Target, a DUF1476 domain-containing protein from Roseobacteraceae: MSVLKQRKQSMETKFARDGELEFHARIRAFRSLAAWARSENGGTSADEEAFVKALIREDMRQPGDEAALAVARDHLGGLVEDARLRAKLEEFTRDARSAAMLAKAS

Starting minibinder: VSEEEREVNRKLLILTLKNIIEMARRAIERGDLSPEDGFEIAYEAATHHVEQLEEEYGDSPQIMSWVEELRRVRERELEKLLRFVRREIRRRRR

Here is the predicted structure of the unmutated complex.
Amino acid sequence: MSVLKQRKQSMETKFARDGELEFHARIRAFRSLAAWARSENGGTSADEEAFVKALIREDMRQPGDEAALAVARDHLGGLVEDARLRAKLEEFTRDARSAAMLAKAS
Amino acid sequence: VSEEEREVNRKLLILTLKNIIEMARRAIERGDLSPEDGFEIAYEAATHHVEQLEEEYGDSPQIMSWVEELRRVRERELEKLLRFVRREIRRRRR
Repeated sequence: MSVLKQRKQSMETKFARDGELEFHARIRAFRSLAAWARSENGGTSADEEAFVKALIREDMRQPGDEAALAVARDHLGGLVEDARLRAKLEEFTRDARSAAMLAKAS
Repeated sequence: VSEEEREVNRKLLILTLKNIIEMARRAIERGDLSPEDGFEIAYEAATHHVEQLEEEYGDSPQIMSWVEELRRVRERELEKLLRFVRREIRRRRR
């Protein structure tokens, strides 16, 4: 049927999620993911910052967890299973949202 | 497709562009991105948004009229962001 309807729904979902999710919370989740990845595989603080920038760049270009996971998989050289990466991204996203809610309440 | 549905679709595409710029500005303000990186990333994302639509629907005159409008909106919004970026660079060089 309607390709434009499917595109509209995708854009509405993306915009609503990004508009209702504080972008700061998502960046905080990416920083947590990068810190965890460095703790698992080593690397410099410059490598960690480059990974965060790559995650932000991709998220703004193409939203969704699949895009973020692809960047993470590439950064880690395939050393971490997709399921584990997804679980960590979800964990850090929940933590970042909780932290953002607590900051607003204070 | 009704004219009302067309207008909603067009407005959503424009709002997506503006949101890309606003999110970059907020990231710069919070210190999550340098002003330079924030502008570069916003430029790339806004350009991709327009190009993706053109690639998927380039044979539709209706969609191509939206692409041209989106290009104008992109230019305006990036100009606003650039002015903000220049102010931030000056402010941070004290």

All structures and binding outcomes here are computed predictions, with no measurements behind them.

## Mutant 1

Q: The starting binder takes Asp32 to Glu, Asp37 to Gln, Glu44 to Asp and Ile63 to Asp. Asp32 touches target Ile27 and Arg31, Asp37 and Glu44 form salt bridges with target Lys53 and Arg57, and Ile63 has no steady partner. What happens?

A: Predicted affinity falls sharply, and the starting design remains the current lead. No reliable binding mode emerges. Disturbed charge pairs may contribute, but no mutation is isolated.

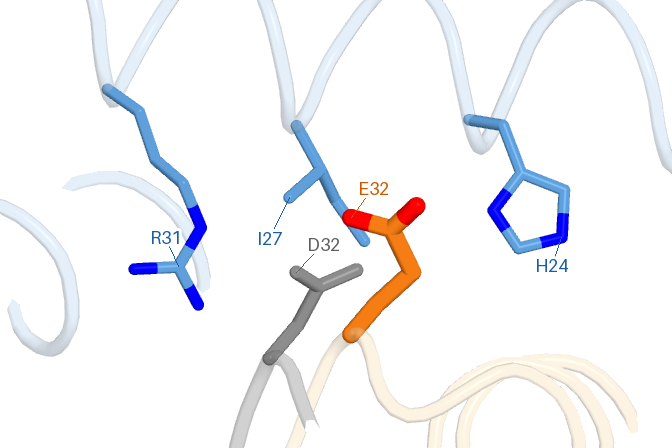
Binder Asp32 (old, gray) to Glu (new, orange), with target His24, Ile27 and Arg31 in blue. Here and below, any dashes link polar atoms that lie close in one sampled model; the discussion ignores those that don't recur across predictions.

## Mutant 2

Q: Met23, in binder helix 1, rests against target Phe23. What does Met23 to Ile do?

A: Predicted affinity is about the same, and Met stays. Ile reaches both Phe23 and Met60 of the target, suggesting that another hydrophobic side chain can serve here.

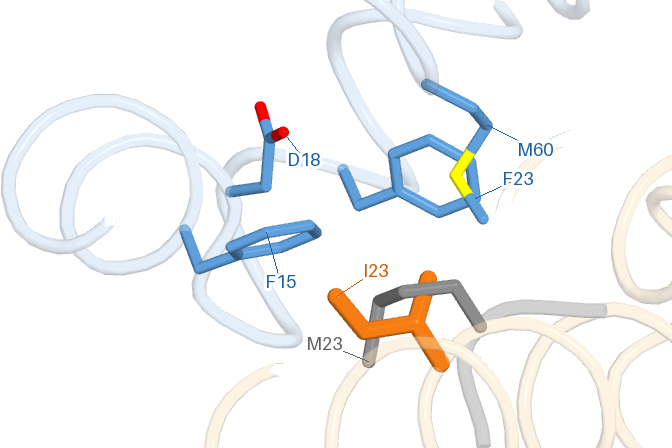
Binder Met23 to Ile, with target Phe15, Phe23 and Met60.

## Mutant 3

Q: Arg26, in binder helix 1, makes no lasting target contact. How does Arg26 to Leu fare?

A: It is predicted to bind more tightly and becomes the current lead. Leu lies against target Glu20, and the binder shifts, bringing its Ala24 to target Met60 while its Asn19 leaves target Phe15. Leu may suit the nonpolar stem of the glutamate better than a mobile Arg does.

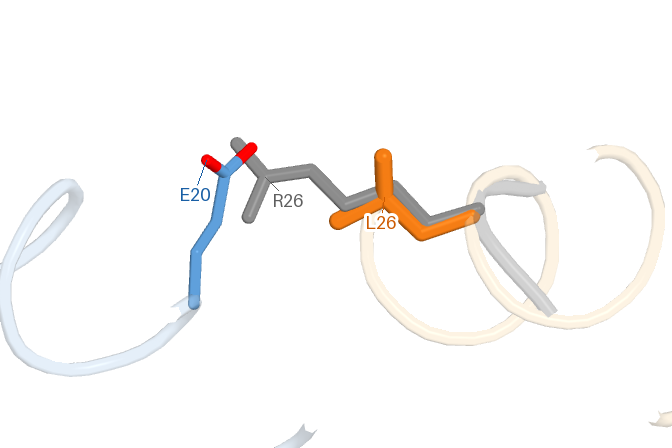
Binder Arg26 to Leu near target Glu20, with the old binder overlaid on the new pose.

## Mutant 4

Q: Ile41, in binder helix 2, sits against target Arg57 and Met60. What follows from Ile41 to Tyr?

A: The calculation strongly disfavors it, so Ile stays. The binder can no longer be placed with confidence, perhaps because the ring is too large for this site.

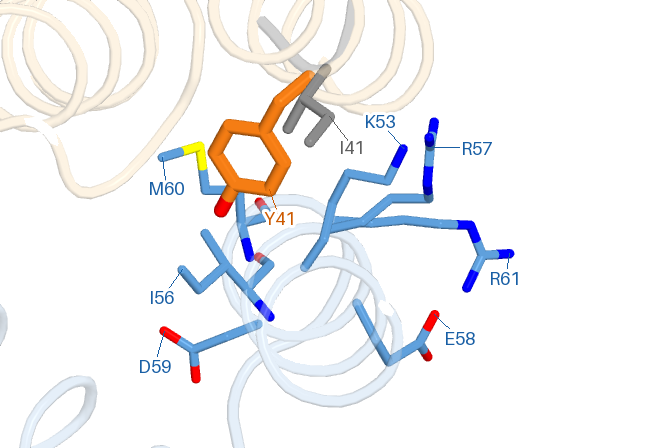
Binder Ile41 to Tyr, overlaid on the earlier pose, with target Lys53, Ile56, Arg57 and Met60.

## Mutant 5

Q: The binder takes Leu12 to Thr, Ala24 to Val, Arg30 to Asp and Glu40 to Asp. Leu12 and Glu40 graze target Lys8 and Arg57 respectively, Ala24 touches target Met60, and Arg30 leans on and hydrogen-bonds to target His24. What is the net effect?

A: Predicted affinity hardly moves, and none is kept. Thr12 meets target Lys8 and Met11, Val24 still touches target Met60, and Asp30 retains the hydrogen bond. These contacts may explain the tie, though opposing effects could also cancel.

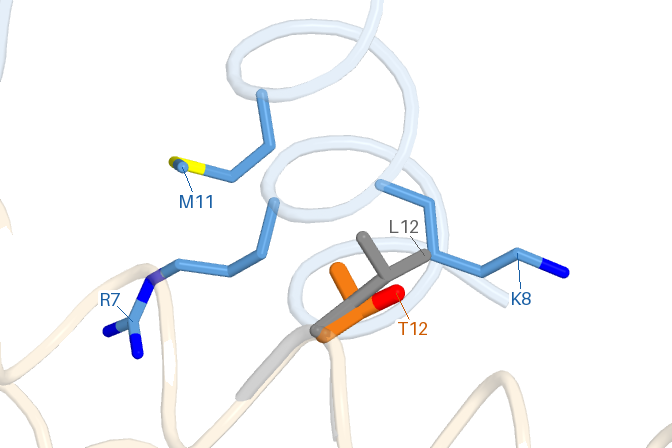
Binder Leu12 to Thr near target Arg7, Lys8 and Met11, with the old binder overlaid on the new pose.

## Mutant 6

Q: Ala24, in binder helix 1, touches target Met60. What about Ala24 to Trp?

A: It is expected to reduce affinity greatly and is dropped. No dependable arrangement is found, probably because the indole has too little room.

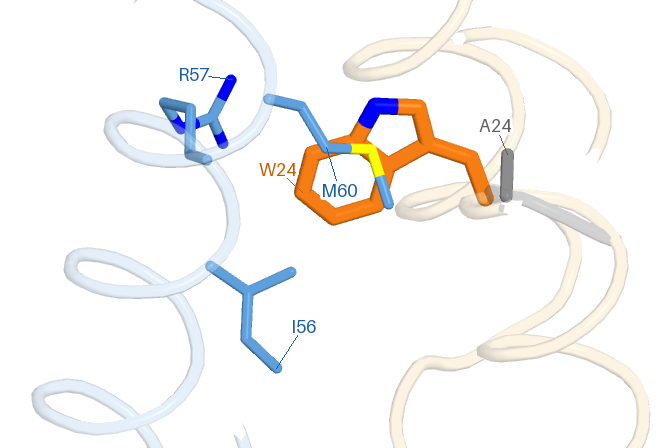
Binder Ala24 to Trp, overlaid on the earlier pose, with target Ile56, Arg57 and Met60.

## Mutant 7

Q: Binder loop residue Asp32 touches target Ile27 and now forms a salt bridge with target Arg31. What does Asp32 to Glu do alone?

A: This mutant is predicted to bind far more weakly, so Asp stays. Glu keeps target Ile27 and hydrogen-bonds to target His24, but a backbone hydrogen bond replaces the salt bridge. The binder shifts, and its Ala24 leaves target Met60. The extra methylene seems to misplace the charge.

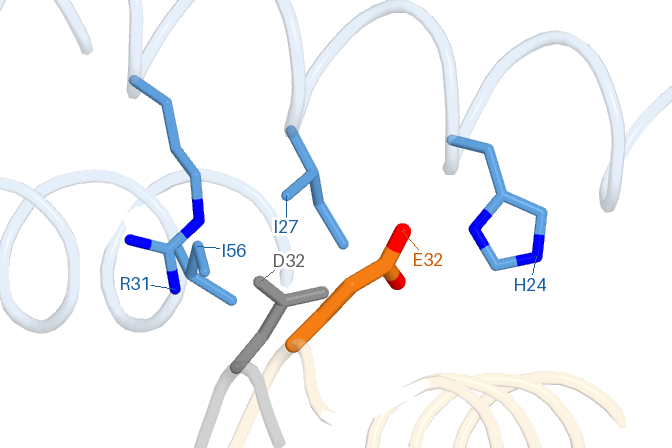
Binder Asp32 to Glu, with target His24, Ile27, Arg31 and Ile56.

## Mutant 8

Q: Glu44, in binder helix 2, forms a salt bridge with target Arg57. How does Glu44 to Gln compare?

A: Predicted affinity falls, and Glu is retained. The binder shifts, and Gln offers the arginine only a hydrogen bond, which suggests that the negative charge matters.

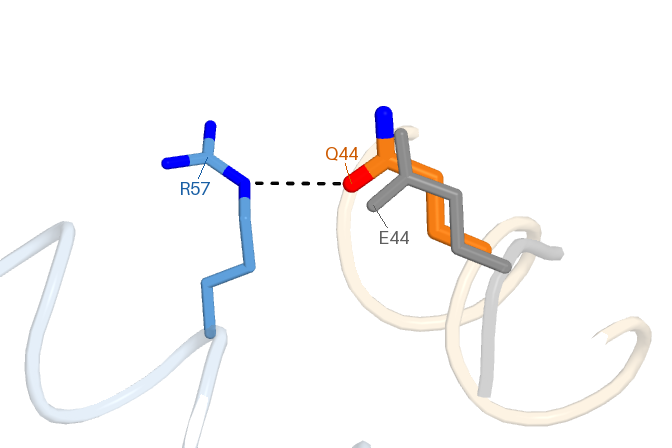
Binder Glu44 to Gln, with target Arg57.

## Mutant 9

Q: The methyl of binder Ala24 meets target Met60. What comes of Ala24 to Asn?

A: It is predicted to destabilize the complex and is discarded. Asn only brushes the methionine. Binder Met23 gains target Glu20, but binder Ala27 loses target Phe23. A polar amide probably fits this nonpolar spot poorly.

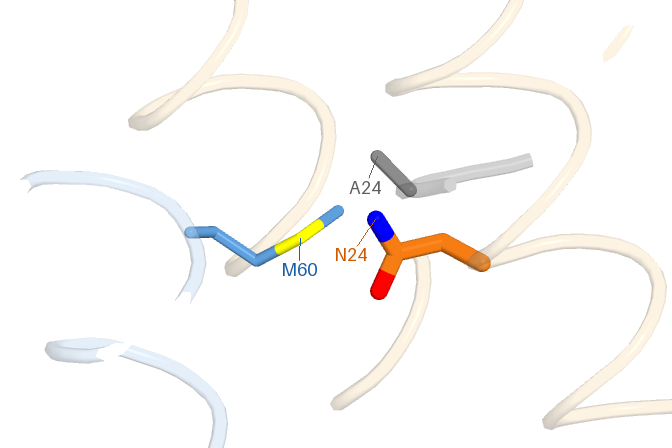
Binder Ala24 to Asn, with target Met60.

## Mutant 10

Q: The binder takes Val8 to Leu, Met23 to Asp, Ala45 to Gly and His48 to Glu. The old residues touch target Lys8, Phe23, Met60 and Arg61, respectively. What results?

A: Predicted affinity falls steeply, leaving the current lead unchanged. The calculation settles on no clear complex. A carboxylate beside target Phe23 and a helix-loosening Gly are plausible causes, but they cannot be separated.

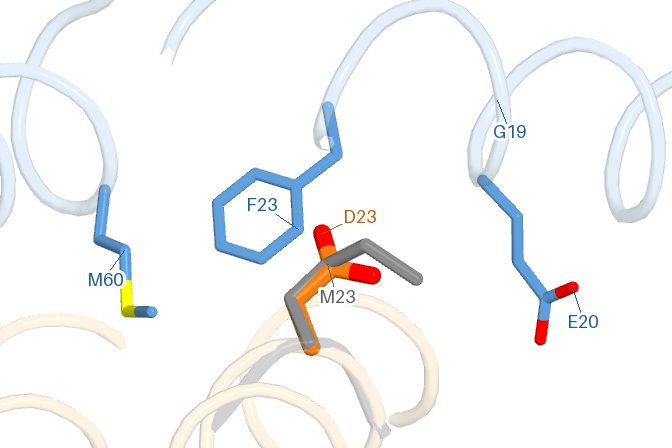
Binder Met23 to Asp, overlaid on the earlier pose, with target Glu20, Phe23 and Met60.

## Mutant 11

Q: The binder takes Asn19 to Leu, Glu22 to Gly and Ala24 to Gly in helix 1, and His48 to Phe in helix 2. Asn19 has no steady partner, Glu22 lies near target Glu20, Ala24 touches target Met60, and His48 touches target Arg61. How does the combination fare?

A: It is predicted to bind much more tightly, and all four mutations enter the current lead. In a shifted pose, Leu19 covers target Phe15 and Gly19, and Phe48 rests on target Arg61. Gly22 makes no steady contact, and Gly24 only skims target Met60, which binder Met23 now reaches. Added nonpolar contact and relief of charge repulsion may both help, though no single mutation can be credited.

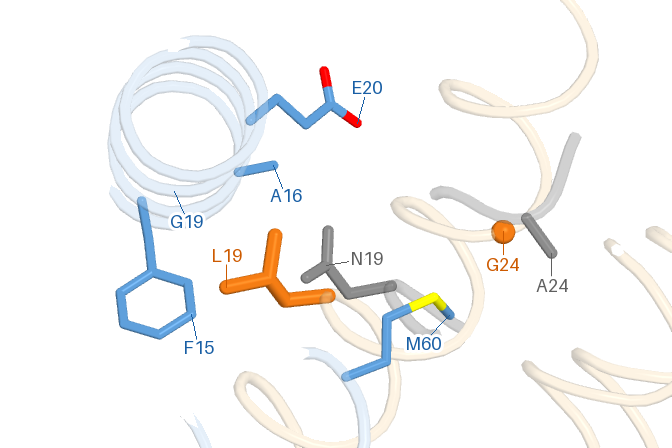
Binder Asn19 to Leu and Ala24 to Gly, with target Phe15, Gly19, Glu20 and Met60.

## Mutant 12

Q: Ile20, in binder helix 1, just reaches target Met60. Does Ile20 to Thr change anything?

A: The calculation finds little difference, so Ile stays. Thr is equally peripheral to the interface, which may explain the tolerance. Binder His49 gains hydrogen bonds to the backbone of target Met60 and Arg61, without evident benefit.

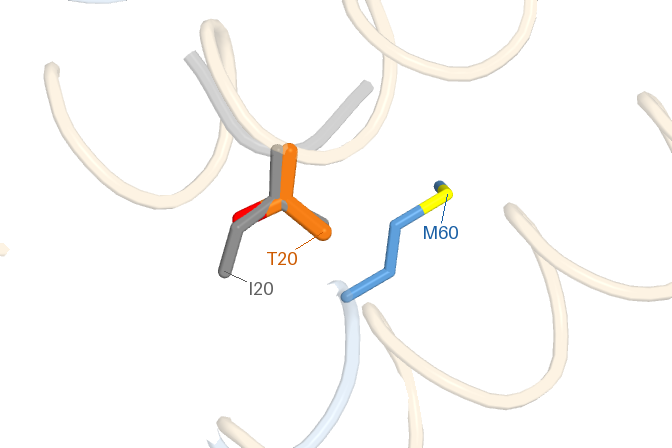
Binder Ile20 to Thr, with target Met60.

## Mutant 13

Q: Binder Met23 now spans target Phe23 and Met60. What does Met23 to Leu bring?

A: Predicted affinity holds roughly steady, and Met is kept. Leu retains target Phe23 and trades target Met60 for Glu20. As with Ile, covering the aromatic ring seems to matter more than exact shape.

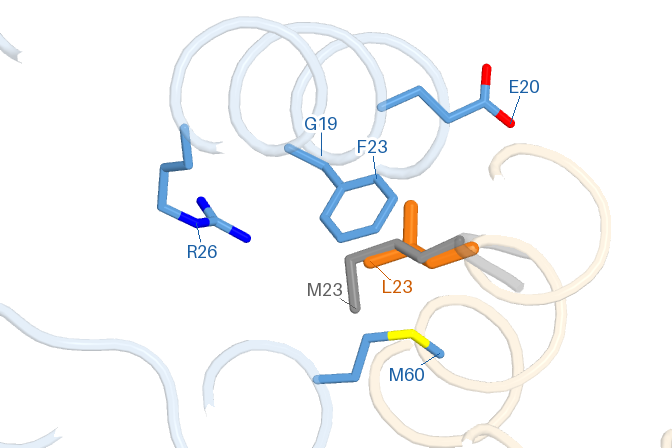
Binder Met23 to Leu, with target Glu20, Phe23 and Met60.

## Mutant 14

Q: Ala45, in binder helix 2, lies against target Met60 and Arg61. What is the effect of Ala45 to Ile?

A: The mutation is predicted to destabilize the complex severely and is dropped. Ile keeps both partners, and binder Leu26 gains target Phe23. However, binder Leu15, Leu19 and Ala27 lose target Glu12, Gly19 and Phe23, respectively. The added bulk may pry helix 1 away from the target.

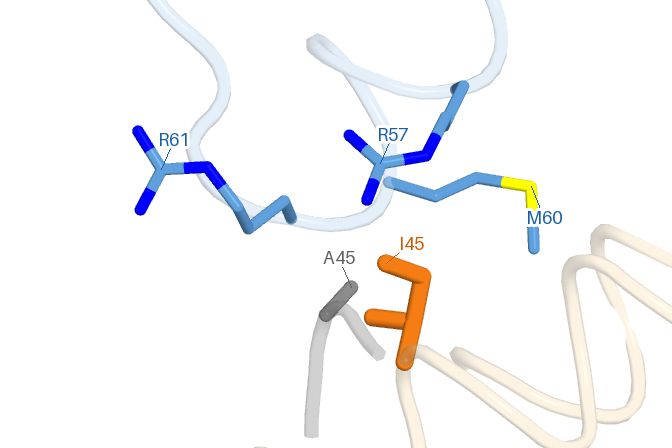
Binder Ala45 to Ile, with target Arg57, Met60 and Arg61.

## Mutant 15

Q: The binder takes Leu19 to Trp, Leu26 to Lys, Gly31 to Arg and Ala45 to Leu. Leu19 touches target Phe15 and Gly19, Leu26 meets target Glu20, loop residue Gly31 grazes target Arg31, and Ala45 contacts target Met60 and Arg61. What happens?

A: The set is heavily disfavored by the calculation, and none is kept. The binder shifts, Trp19 retains only target Phe15, and the new Arg finds no steady partner. Lys26 forms a salt bridge with target Glu20, and Leu45 keeps its neighbors. Bulk at binder position 45 is again a suspect, though not isolated here.

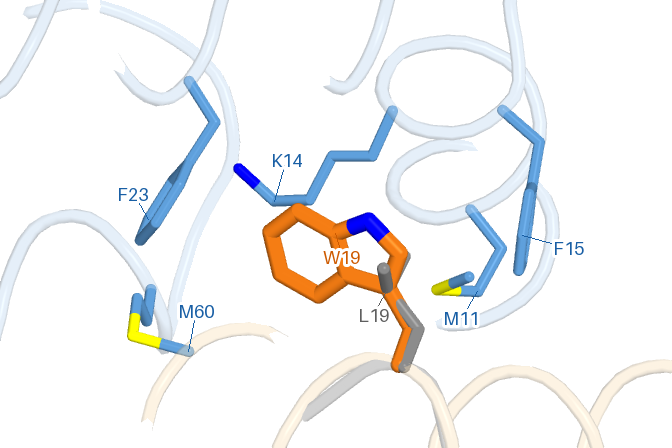
Binder Leu19 to Trp near target Met11, Lys14 and Phe15, with the old binder overlaid on the new pose.

## Mutant 16

Q: Binder loop residue Leu33 touches target Ile56. How does Leu33 to Met turn out?

A: It is expected to reduce affinity, so Leu stays. Met reaches target Lys53 as well as Ile56, while binder Asp32 exchanges target Ile27 for Ile56. Disturbing the loop may cost more than the added contact provides.

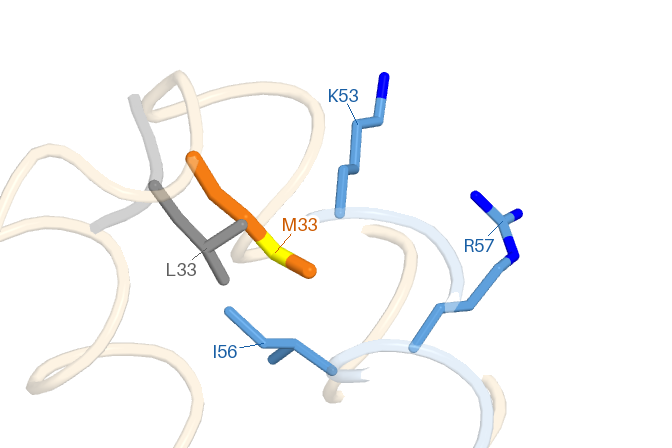
Binder Leu33 to Met, with target Lys53, Ile56 and Arg57.

## The resulting design

Mutant 11 is the best overall and is predicted to bind far more tightly than the starting binder. It carries Asn19 to Leu, Glu22 to Gly, Ala24 to Gly, Arg26 to Leu and His48 to Phe.

Final sequence: VSEEEREVNRKLLILTLKLIIGMGRLAIERGDLSPEDGFEIAYEAATFHVEQLEEEYGDSPQIMSWVEELRRVRERELEKLLRFVRREIRRRRR

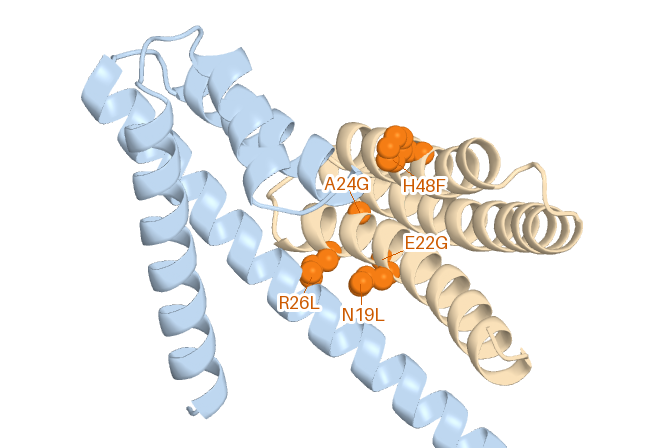
The final complex, with the target pale blue, the binder pale orange and the side chains that differ from the start as orange spheres.

## What this target wants

The predictions favor a nonpolar face on binder helix 1: Leu15 and Leu19 against target Phe15, Leu26 against target Glu20, and Ala27 with Met, Ile or Leu at position 23 against target Phe23. On helix 2, they favor Ile41 and a small Ala45 beside target Met60, with Phe48 on target Arg61. Among the retained mutations, only Leu26 shows its benefit alone.

Around this core, the calculations favor binder acids facing target bases: Asp32 with Arg31, Glu44 with Arg57 and, though never varied alone, Asp37 with Lys53. They also prefer Leu to Met at binder position 33, against target Ile56.

They argue against large side chains at binder positions 24 and 45, Tyr at 41, a polar amide at 24, a longer acid at 32 and loss of charge at 44. Acids at 22 and 23 may also be worth avoiding, although that evidence comes only from combined mutations.